The target is acyl-CoA thioesterase from Burkholderia ubonensis.

Target sequence: MKQGTILNISRRLVMSKDLNGSHRLFGGTILSWIDEQAYVEAISLLDADNVVTRYISEVEFISGAKVGDVVEVRTVFCKTGRTSITLKVEVFNFTTQKVIATANEVVMVNVDKSGLPLMCKQPHPSVNNDAS

Starting antibody Fv, numbered sequentially along each chain: VH: QVQLQQSDAELVKPGASVKISCKASGYTDNDYVMHWVKQKPEQGLEWIGYIIMSNGSSKYNEKFKGKATLTADKSSSTAYMQLNSLTSEDSAVYFCKMQQPIYWGQGTTLTVSS VL: DIVMTQSQKFMSTSLGNRVSVTCKASQNIGEVLAWFQQKPGQSPKTLIYSASRRASGVPDRFTGSGSGTDFTLTINNVQSEDLAEYFCQQNIFLKATFGGGTKLEIK

The predicted pose of the binder on its target:
């Protein structure tokens, strides 16, 4: 898979639970969306049973969201290592058309049942694979 | 209504530097991203980079790293682009463009001539 | 980098006709596509964003369609003021790339 390949784009609704007491989008919620999407993509691309987050780069927080906004979480394939995959993530407010946040480097590690790094398979983007 | 007012046309010699400004009016937030775009006559539009107005963070098209430097003064809602070591290839019209809401500046013509 | 291709550099039409300007992305960009109009000596003007949403003040004879890799700007009932160049642009992940442009001429 080439560096820069845009992966699946997911959408979600902003709910009141995603906001802090000032009715502003929680930074922690944004980080959880980044991590969850990276996890989903890493599981699929590596055909992995389990992955863990090793590293999330600096996150650029640009704008927010309110209840009822639709958010897109977008990922880009950067590279694979022997036990890891590196992704770039963008959180976009589809309703306002503004970028909420970006993370340029998110590293997910394939692990065995003991939590030790496990050699990665070659990435494959299809979820129609019967091996899943 | 949002307006992006750019600084006046520049005529400069090769090797010089220039600093182009882009002032936003009619928009009171600083939660936006400002892009810079180059257009040469009879050629398409070429993206230079962006700057996040609220914190001054910037990213560049690889082609323009070292050529362009983007800065922002959020208190005046003004973005700046400095172009260094100018050559005739830098002669173009330069636009600022707000990411969202989408507005374009009027353009700044740069002419690099010996 | 995501390459945006406008295969038609020039198009010619008559007043009142319907024209379609096409744009192809080198990979799936969802709906992250804008259309701009540029008249000679002027800055670009936004027509369409998010592939199909008209910007404020744009006549409804301009429509955008498509998603993924194939996008179309349709101009119905072409008017004399529509003589311009039309560019598509994507900026997913804030990195913008532009199509090469399509110049519309009116016979």
């Amino acid at each position: 898979m080439k560096q820069g390949t845009i992966l699946n784009i997911s959408r979600r609704l902003v709910m009141s639970k995603d906001l802090n007491g000032s009715h502003r989008l929680f930074g922690g919620t944004i980080l959880s969306w980044i991590d969850e999407q990276a996890y989903v993509e890493a599981i699929s691309l590596l055909d992995a049973d389990n992955v863990v987050t090793r590293y999330i780069s600096e996150v650029e927080f640009i704008s927010g969201a309110k209840v009822g906004d639709v958010v897109e979480v977008r990922t880009v394939f950067c590279k694979t290592g022997r036990t890891s995959i590196t992704l770039k993530v963008e959180v976009f407010n589809f309703t306002t058309q503004k970028v909420i946040a970006t993370a340029n480097e998110v590293v997910m590690v394939n692990v065995d049942k003991s939590g030790l790094p496990l050699m990665c398979k070659q990435p494959h983007p299809s979820v129609n694979n019967d091996a899943s | 209504q949002v307006q992006l007012q750019q600084s006046d046309a520049e005529l400069v010699k090769p090797g010089a530097s220039v600093k182009i400004s882009c002032k936003a009016s009619g928009y009171t937030d600083n939660d936006y991203v400002m892009h810079w775009v180059k257009q040469k006559p009879e050629q398409g539009l070429e993206w230079i980079g962006y700057i996040i107005m609220s914190n001054g963070s910037s990213k560049y098209n690889e082609k323009f790293k070292g050529k362009a430097t983007l800065t922002a003064d959020k208190s005046s809602s003004t973005a700046y682009m400095q172009l260094n070591s100018l050559t005739s290839e830098d002669s173009a019209v330069y636009f600022c463009k707000m990411q969202q809401p989408i507005y374009w500046g009027q353009g700044t013509t740069l002419t690099v001539s010996s | 980098d995501i390459v945006m291709t406008q295969s038609q550099k020039f198009m010619s039409t008559s007043l009142g006709n319907r024209v379609s300007v096409t744009c192809k992305a080198s990979q799936n960009i969802g709906e992250v596509l804008a259309w701009f109009q540029q008249k000679p000596g002027q800055s670009p003007k936004t027509l369409i964003y998010s592939a199909s949403r008209r910007a404020s003040g744009v006549p409804d004879r301009f429509t955008g369609s498509g998603s993924g890799t194939d996008f179309t700007l349709t101009i119905n009932n072409v008017q004399s003021e529509d003589l311009a160049e039309y560019f598509c642009q994507q900026n997913i992940f804030l990195k913008a790339t532009f199509g090469g442009g399509t110049k519309l001429e009116i016979k």

All structures and binding effects here, however plausible, are computed predictions rather than measurements.

## Candidate 1

Heavy-chain Q100G removes a CDR-H3 side chain lying against target Gln97 and Lys98. The mutation appears to improve predicted binding and is carried forward. Gly100 only grazes Gln97, but heavy-chain Gln99 gains a hydrogen bond to that residue's backbone, and light-chain Lys95 no longer crowds the like charge of target Lys88. Glycine may let the loop settle more favorably.

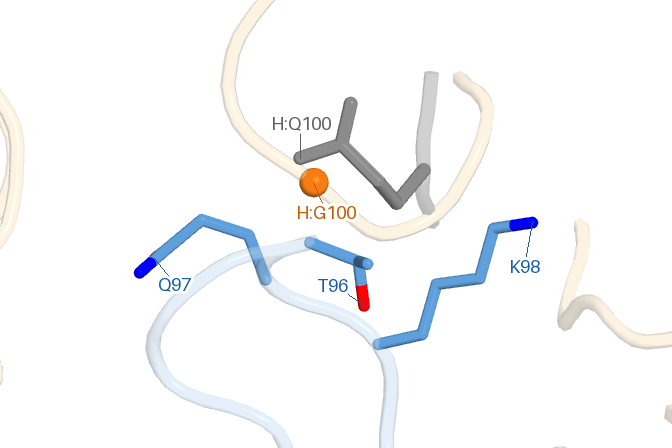
Heavy-chain Q100G near target Gln97 and Lys98, with the old side chain gray, the new orange and the target blue. The close-ups each come from a single predicted structure, whose polar contacts are dashed; a bond that most other predictions lack is treated as absent in the text.

## Candidate 2

Light-chain I92W enlarges a CDR-L3 residue touching target Ile6. The prediction is essentially no change from the incumbent, which stays. Tryptophan also reaches target Ile9 and Arg74, suggesting room for bulk but little reward.

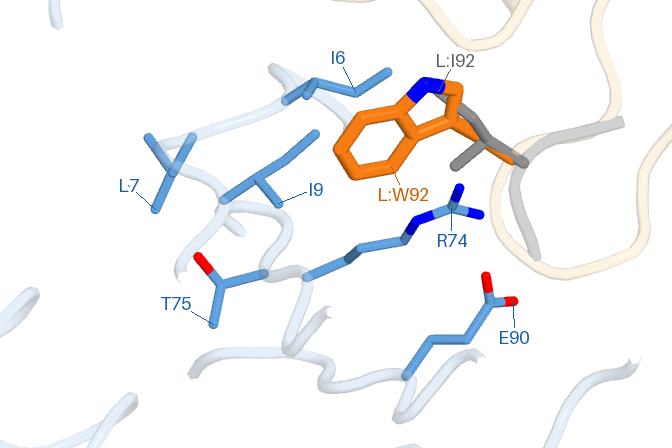
Light-chain I92W near target Ile6, Ile9 and Arg74.

## Candidate 3

Heavy-chain N55S, Q99G and G100E accompany light-chain F93I. Asn55 hydrogen-bonds to target Glu60, while Gln99 and Gly100 meet target Gln97. Phe93, in CDR-L3, covers target Arg74, Thr75, Val76, Lys88, Val89 and Glu90, its backbone hydrogen-bonding to Glu90. Should the binder carry all four, its predicted affinity falls sharply. No reliable binding arrangement emerges, and no single mutation can be blamed.

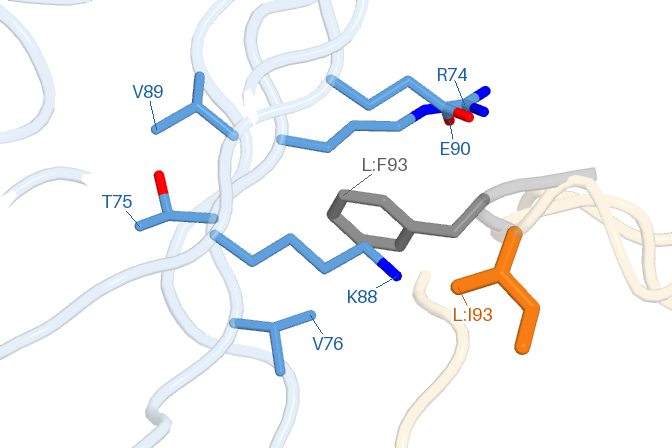
Light-chain F93I, overlaid on the earlier design's pose, near target Val76, Lys88 and Glu90.

## Candidate 4

Heavy-chain D31E and V33L join light-chain R53K and F93W. Asp31 forms a salt bridge with target Lys98, Val33 touches target Ile62, Arg53 touches target Phe94, and Phe93 covers the patch around target Val76. What this variant does to modelled binding is reduce it. Glu31 pairs with target Arg24 instead, Leu33 and Lys53 only brush their partners, and Trp93 leaves Arg74 and Val76 for target Thr102 through Asn104. Looser packing at several sites may be responsible.

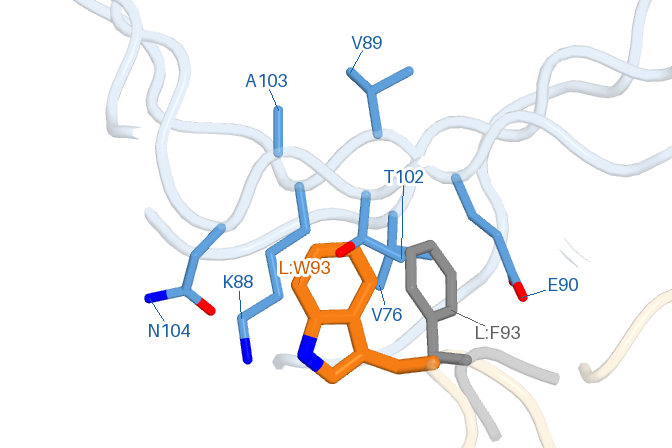
Light-chain F93W near target Lys88, Glu90, Thr102 and Asn104.

## Candidate 5

Light-chain Y49W changes a framework contact with target Gln97, and light-chain F93D replaces the ring beside target Val76 and Glu90. The pair appears to impair predicted binding severely. The complex cannot be placed with confidence. A carboxylate near Glu90 is a plausible cause, though Trp49 may contribute.

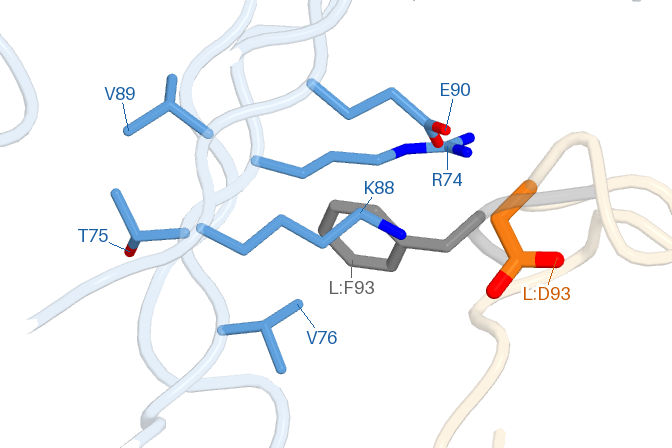
Light-chain F93D near target Val76, Lys88 and Glu90.

## Candidate 6

Heavy-chain Y27Q replaces a CDR-H1 hydrogen-bond partner of target Lys98. Computed binding registers no real change, and the incumbent stays. Gln27 makes no lasting contact, and heavy-chain Asp31 loses its Lys98 salt bridge, while light-chain Asn28 gains a backbone hydrogen bond with target Ile6. These Lys98 interactions seem dispensable, or their loss is offset.

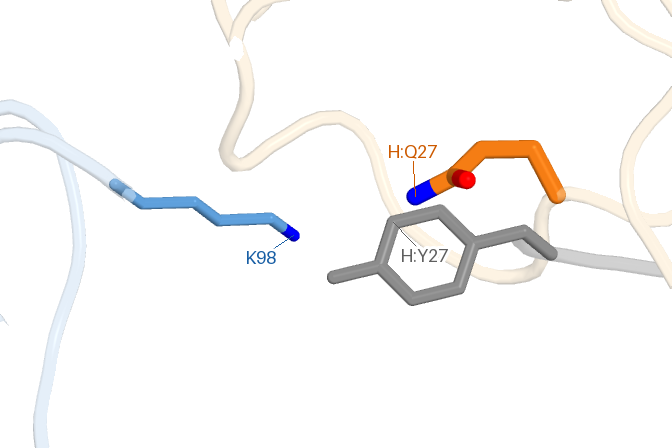
Heavy-chain Y27Q near target Lys98.

## Candidate 7

Light-chain Y49H and L94V shrink residues resting against target Gln97 and Val99, respectively. With both in place, affinity is expected to fall. Each keeps its partner, so the contacts do not explain the decline.

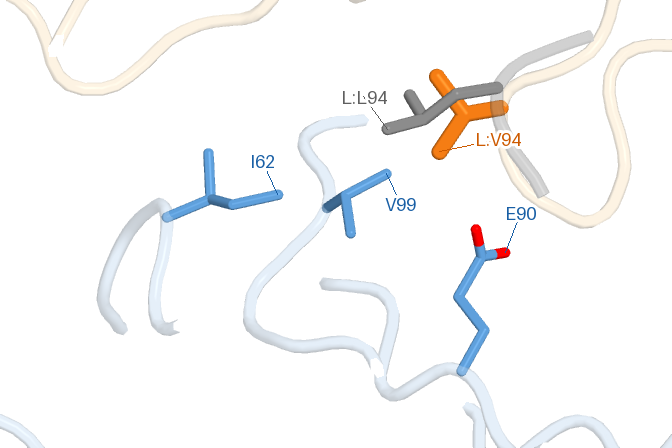
Light-chain L94V near target Ile62, Glu90 and Val99.

## Candidate 8

Heavy-chain Q99D replaces the hydrogen-bond donor to target Gln97's backbone, and heavy-chain G100Q restores glutamine where glycine skims Gln97. Relative to the incumbent, this variant reduces predicted binding. Gln100 regains target Gln97 and Lys98, but Asp99 has no stable contact. Aspartate is shorter and its side chain cannot donate that bond, which may add to the cost of undoing Q100G.

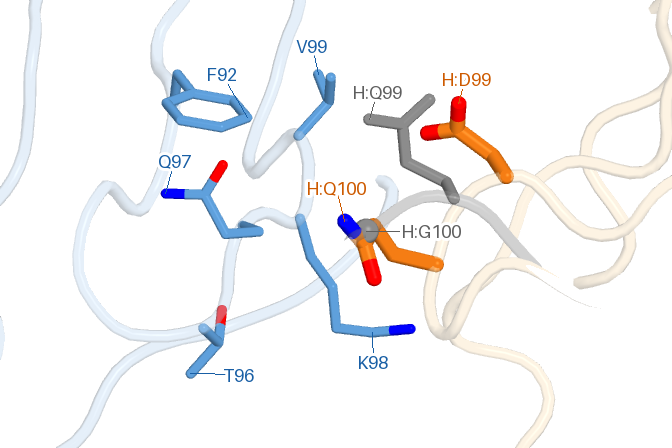
Heavy-chain G100Q and Q99D near target Gln97, Lys98 and Val99.

## Candidate 9

Light-chain I29V trims a CDR-L1 contact with target Ile6, while light-chain F93Q replaces the ring over target Val76 and Lys88. Together they appear to weaken modelled binding greatly. No dependable pose results. Polar glutamine probably suits Val76 and the aliphatic stem of Lys88 poorly, although its effect is not isolated.

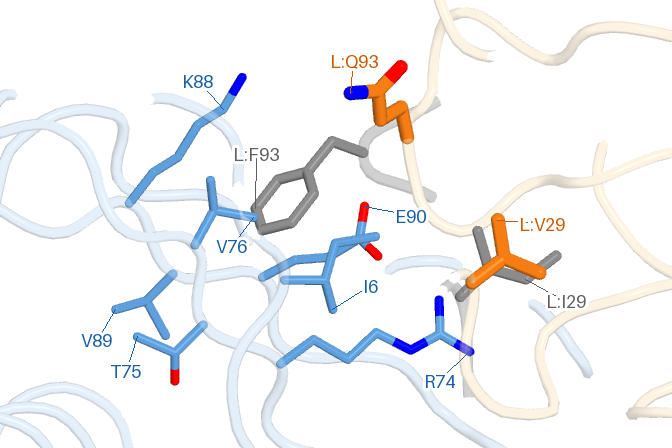
Light-chain F93Q and I29V, overlaid on the earlier design's pose, near target Ile6, Val76 and Glu90.

## Candidate 10

Light-chain F93E alone replaces the ring spanning target Arg74, Val76, Lys88 and Glu90. The computed result is a large regression from the incumbent. Binding geometry becomes uncertain, showing that this position alone can unsettle the model. Despite the nearby positive charges, lost hydrophobic packing and repulsion from Glu90 probably dominate.

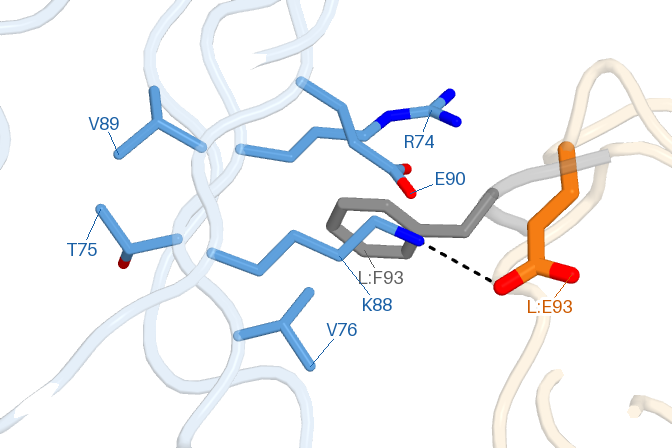
Light-chain F93E near target Arg74, Val76, Lys88 and Glu90.

## Candidate 11

Light-chain N28K and V32E alter CDR-L1, where Asn28 grazes target Ile6 and Val32 leans on target Arg74. Should the binder carry both, its predicted affinity rises, so both are carried forward. Lys28 still only grazes Ile6, whereas Glu32 forms a salt bridge with Arg74. That pairing is the likelier explanation, but neither mutation is tested alone.

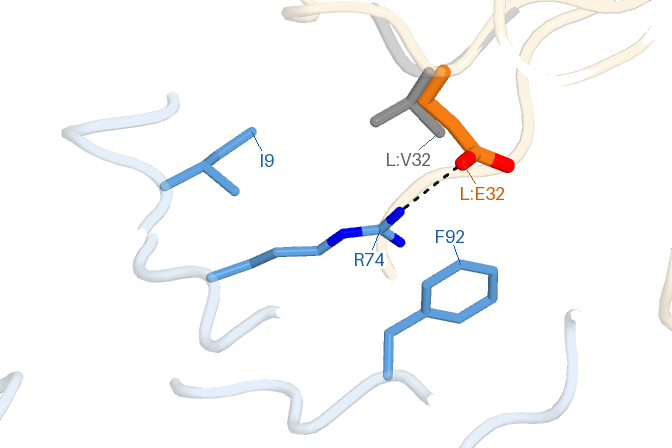
Light-chain V32E near target Ile9, Arg74 and Phe92.

## Candidate 12

Heavy-chain I102P joins light-chain G30L, E32V and F93L. Ile102 has no consistent target contact, Gly30 skims target Ile9, Glu32 pairs with target Arg74, and Phe93 covers the patch around target Val76. The combination improves predicted binding and becomes the incumbent.

The pose shifts. Leu30 nestles against target Ile6, Asn8 and Ile9, and Val32 trades the salt bridge for packing with Ile6 and Arg74. Leu93 meets target Val76, Lys88, Glu90 and Thr102, keeping its backbone bond to Glu90. Pro102 remains out of contact. Heavy-chain Gln99 adds a hydrogen bond to target Val99's backbone, and light-chain Ser26 bonds to target Lys2. Better hydrophobic fit may explain the gain, but the credit cannot be divided.

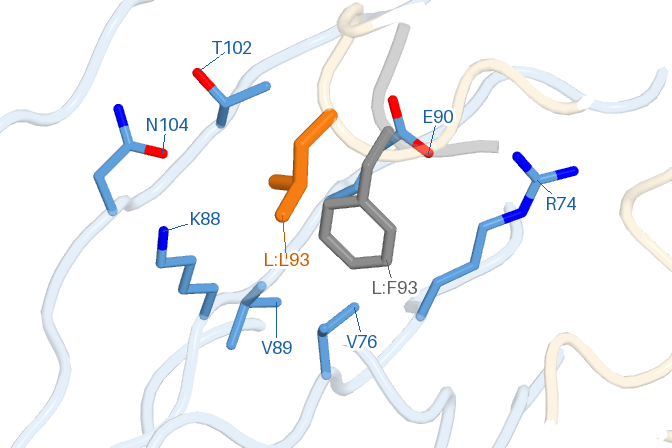
Light-chain F93L near target Val76, Lys88, Glu90 and Thr102.

## Candidate 13

Heavy-chain D31Y, I52F and G100N accompany light-chain R53M. Asp31 contacts target Ser63 and Lys98, Ile52 touches target Glu60 and Ile62, Gly100 skims target Gln97, and Arg53 meets target Phe94. The set appears to impair computed binding heavily. No trustworthy pose is found. Three enlarged heavy-chain residues might crowd the interface, but the cause is unresolved.

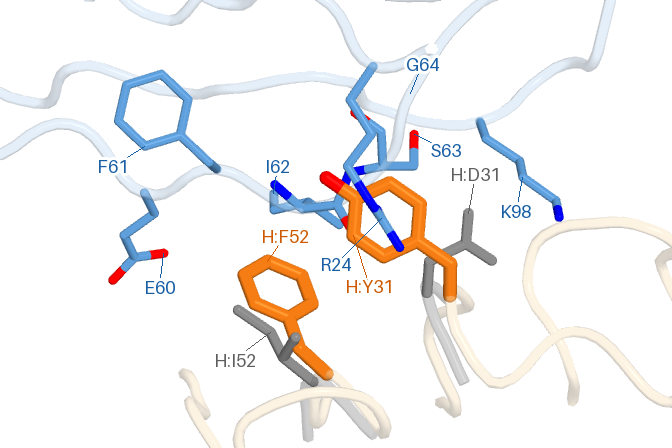
Heavy-chain D31Y and I52F near target Glu60, Ile62, Ser63 and Lys98.

## Candidate 14

Heavy-chain Q99D and G100E join light-chain K28N and L30Y. Gln99 bonds to the backbone of target Gln97 and Val99, with Gly100 alongside. Lys28 shares a backbone hydrogen bond with target Ile6, and Leu30 contacts target Ile6, Asn8 and Ile9. The prediction is a step down from the incumbent. Glu100 engages target Lys98, and Tyr30 trades Asn8 for a bond to target Leu7's backbone. Asp99 and Asn28 lose their hydrogen bonds, which may outweigh those additions.

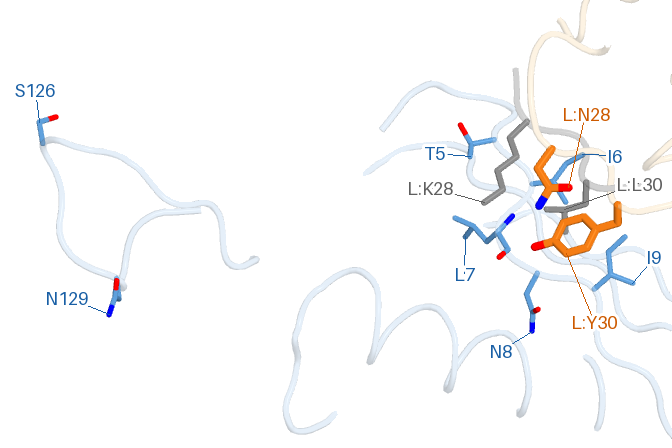
Light-chain L30Y and K28N near target Ile6, Leu7, Asn8 and Ile9.

## Candidate 15

Light-chain K28N and L93F restore two starting residues, replacing Lys28, backbone-bonded to target Ile6, and Leu93, set against target Val76, Lys88, Glu90 and Thr102. With these reversions, expected affinity drops steeply. Phe93 recovers much of its old patch, but Asn28 only brushes Ile6. The bonds from heavy-chain Gln99 to target Val99 and light-chain Ser26 to target Lys2 vanish. Phenylalanine served earlier designs but may fit the shifted pose poorly.

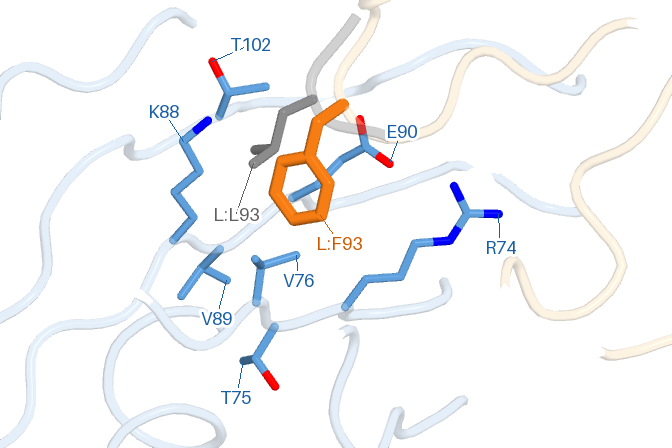
Light-chain L93F near target Val76, Lys88, Val89 and Glu90.

## Candidate 16

Light-chain L93F again replaces the leucine beside target Val76 and Thr102, now with light-chain K95L at a position lacking stable target contact. This variant greatly reduces modelled binding. Leu95 stays out of contact, Phe93 regains its original partners, and the same Gln99 and Ser26 bonds disappear. The repetition implicates Phe93, though neither candidate isolates it.

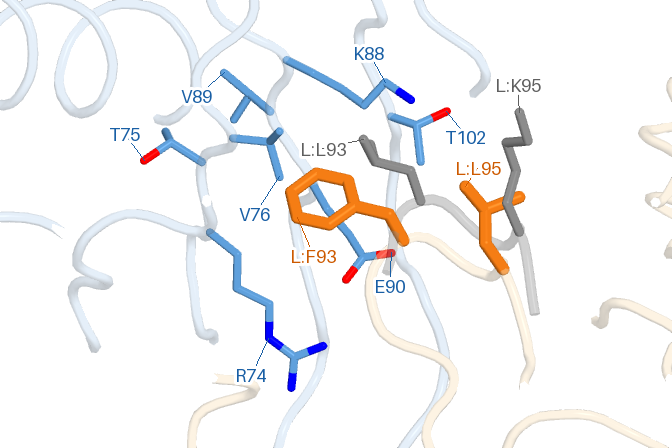
Light-chain L93F and K95L near target Arg74, Val76, Lys88 and Glu90.

## Candidate 17

Heavy-chain Q99V replaces the amide bonded to the backbone of target Gln97 and Val99, and light-chain I29T alters a contact with target Ile6. The pair appears to impair predicted binding substantially. Val99 of the heavy chain loses steady contact, Thr29 only skims Ile6, and light-chain Val32 also releases Ile6. Both the missing hydrogen bonds and the thinner hydrophobic cluster probably matter.

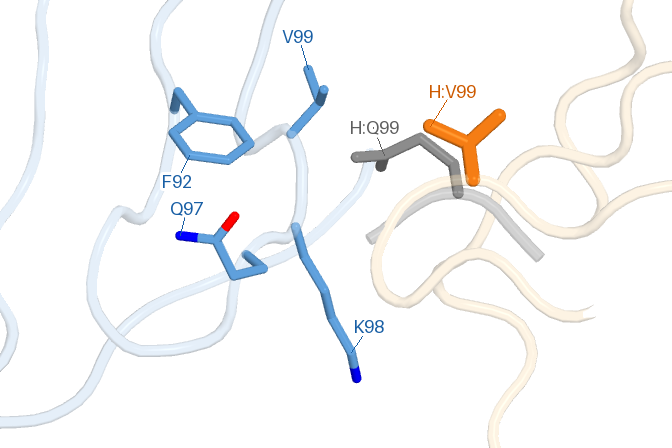
Heavy-chain Q99V near target Gln97, Lys98 and Val99.

## What the predictions favor

Candidate 12 is the best overall, with a confidently modelled interface and far better predicted binding than the start. It carries heavy-chain Q100G and I102P and light-chain N28K, G30L and F93L, with light-chain Val32 restored.

Final sequence: VH: QVQLQQSDAELVKPGASVKISCKASGYTDNDYVMHWVKQKPEQGLEWIGYIIMSNGSSKYNEKFKGKATLTADKSSSTAYMQLNSLTSEDSAVYFCKMQGPPYWGQGTTLTVSS VL: DIVMTQSQKFMSTSLGNRVSVTCKASQKILEVLAWFQQKPGQSPKTLIYSASRRASGVPDRFTGSGSGTDFTLTINNVQSEDLAEYFCQQNILLKATFGGGTKLEIK

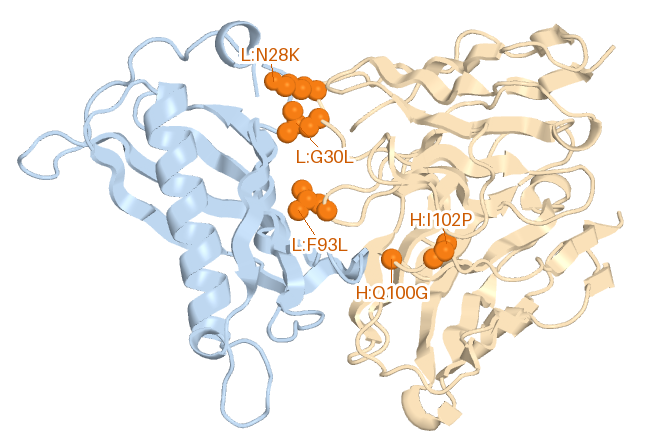
The final complex, with the target pale blue, the binder pale orange and side chains differing from the start as orange spheres.

The predictions favor a hydrophobic residue at light-chain 93, against target Val76, Lys88 and Glu90, with leucine preferred in the final setting. Around target Ile6 and Ile9, they favor aliphatic light-chain Ile29, Leu30 and Val32, with Lys28 supplying a backbone bond. Along target Gln97 to Val99, they favor heavy-chain Gln99 for hydrogen bonding to the backbone, beside a flexible Gly100. Salt bridges from light-chain Glu31 to target Arg11 and heavy-chain Asp31 to target Lys98 persist, without being shown to be essential.

The predictions disfavor acidic or polar residues at light-chain 93, shortening heavy-chain Gln99, enlarging heavy-chain Gly100 and shrinking light-chain Ile29. Only Glu93 and the Gln100/Gly100 exchange isolate these effects, so the rest is inferred from combined mutations.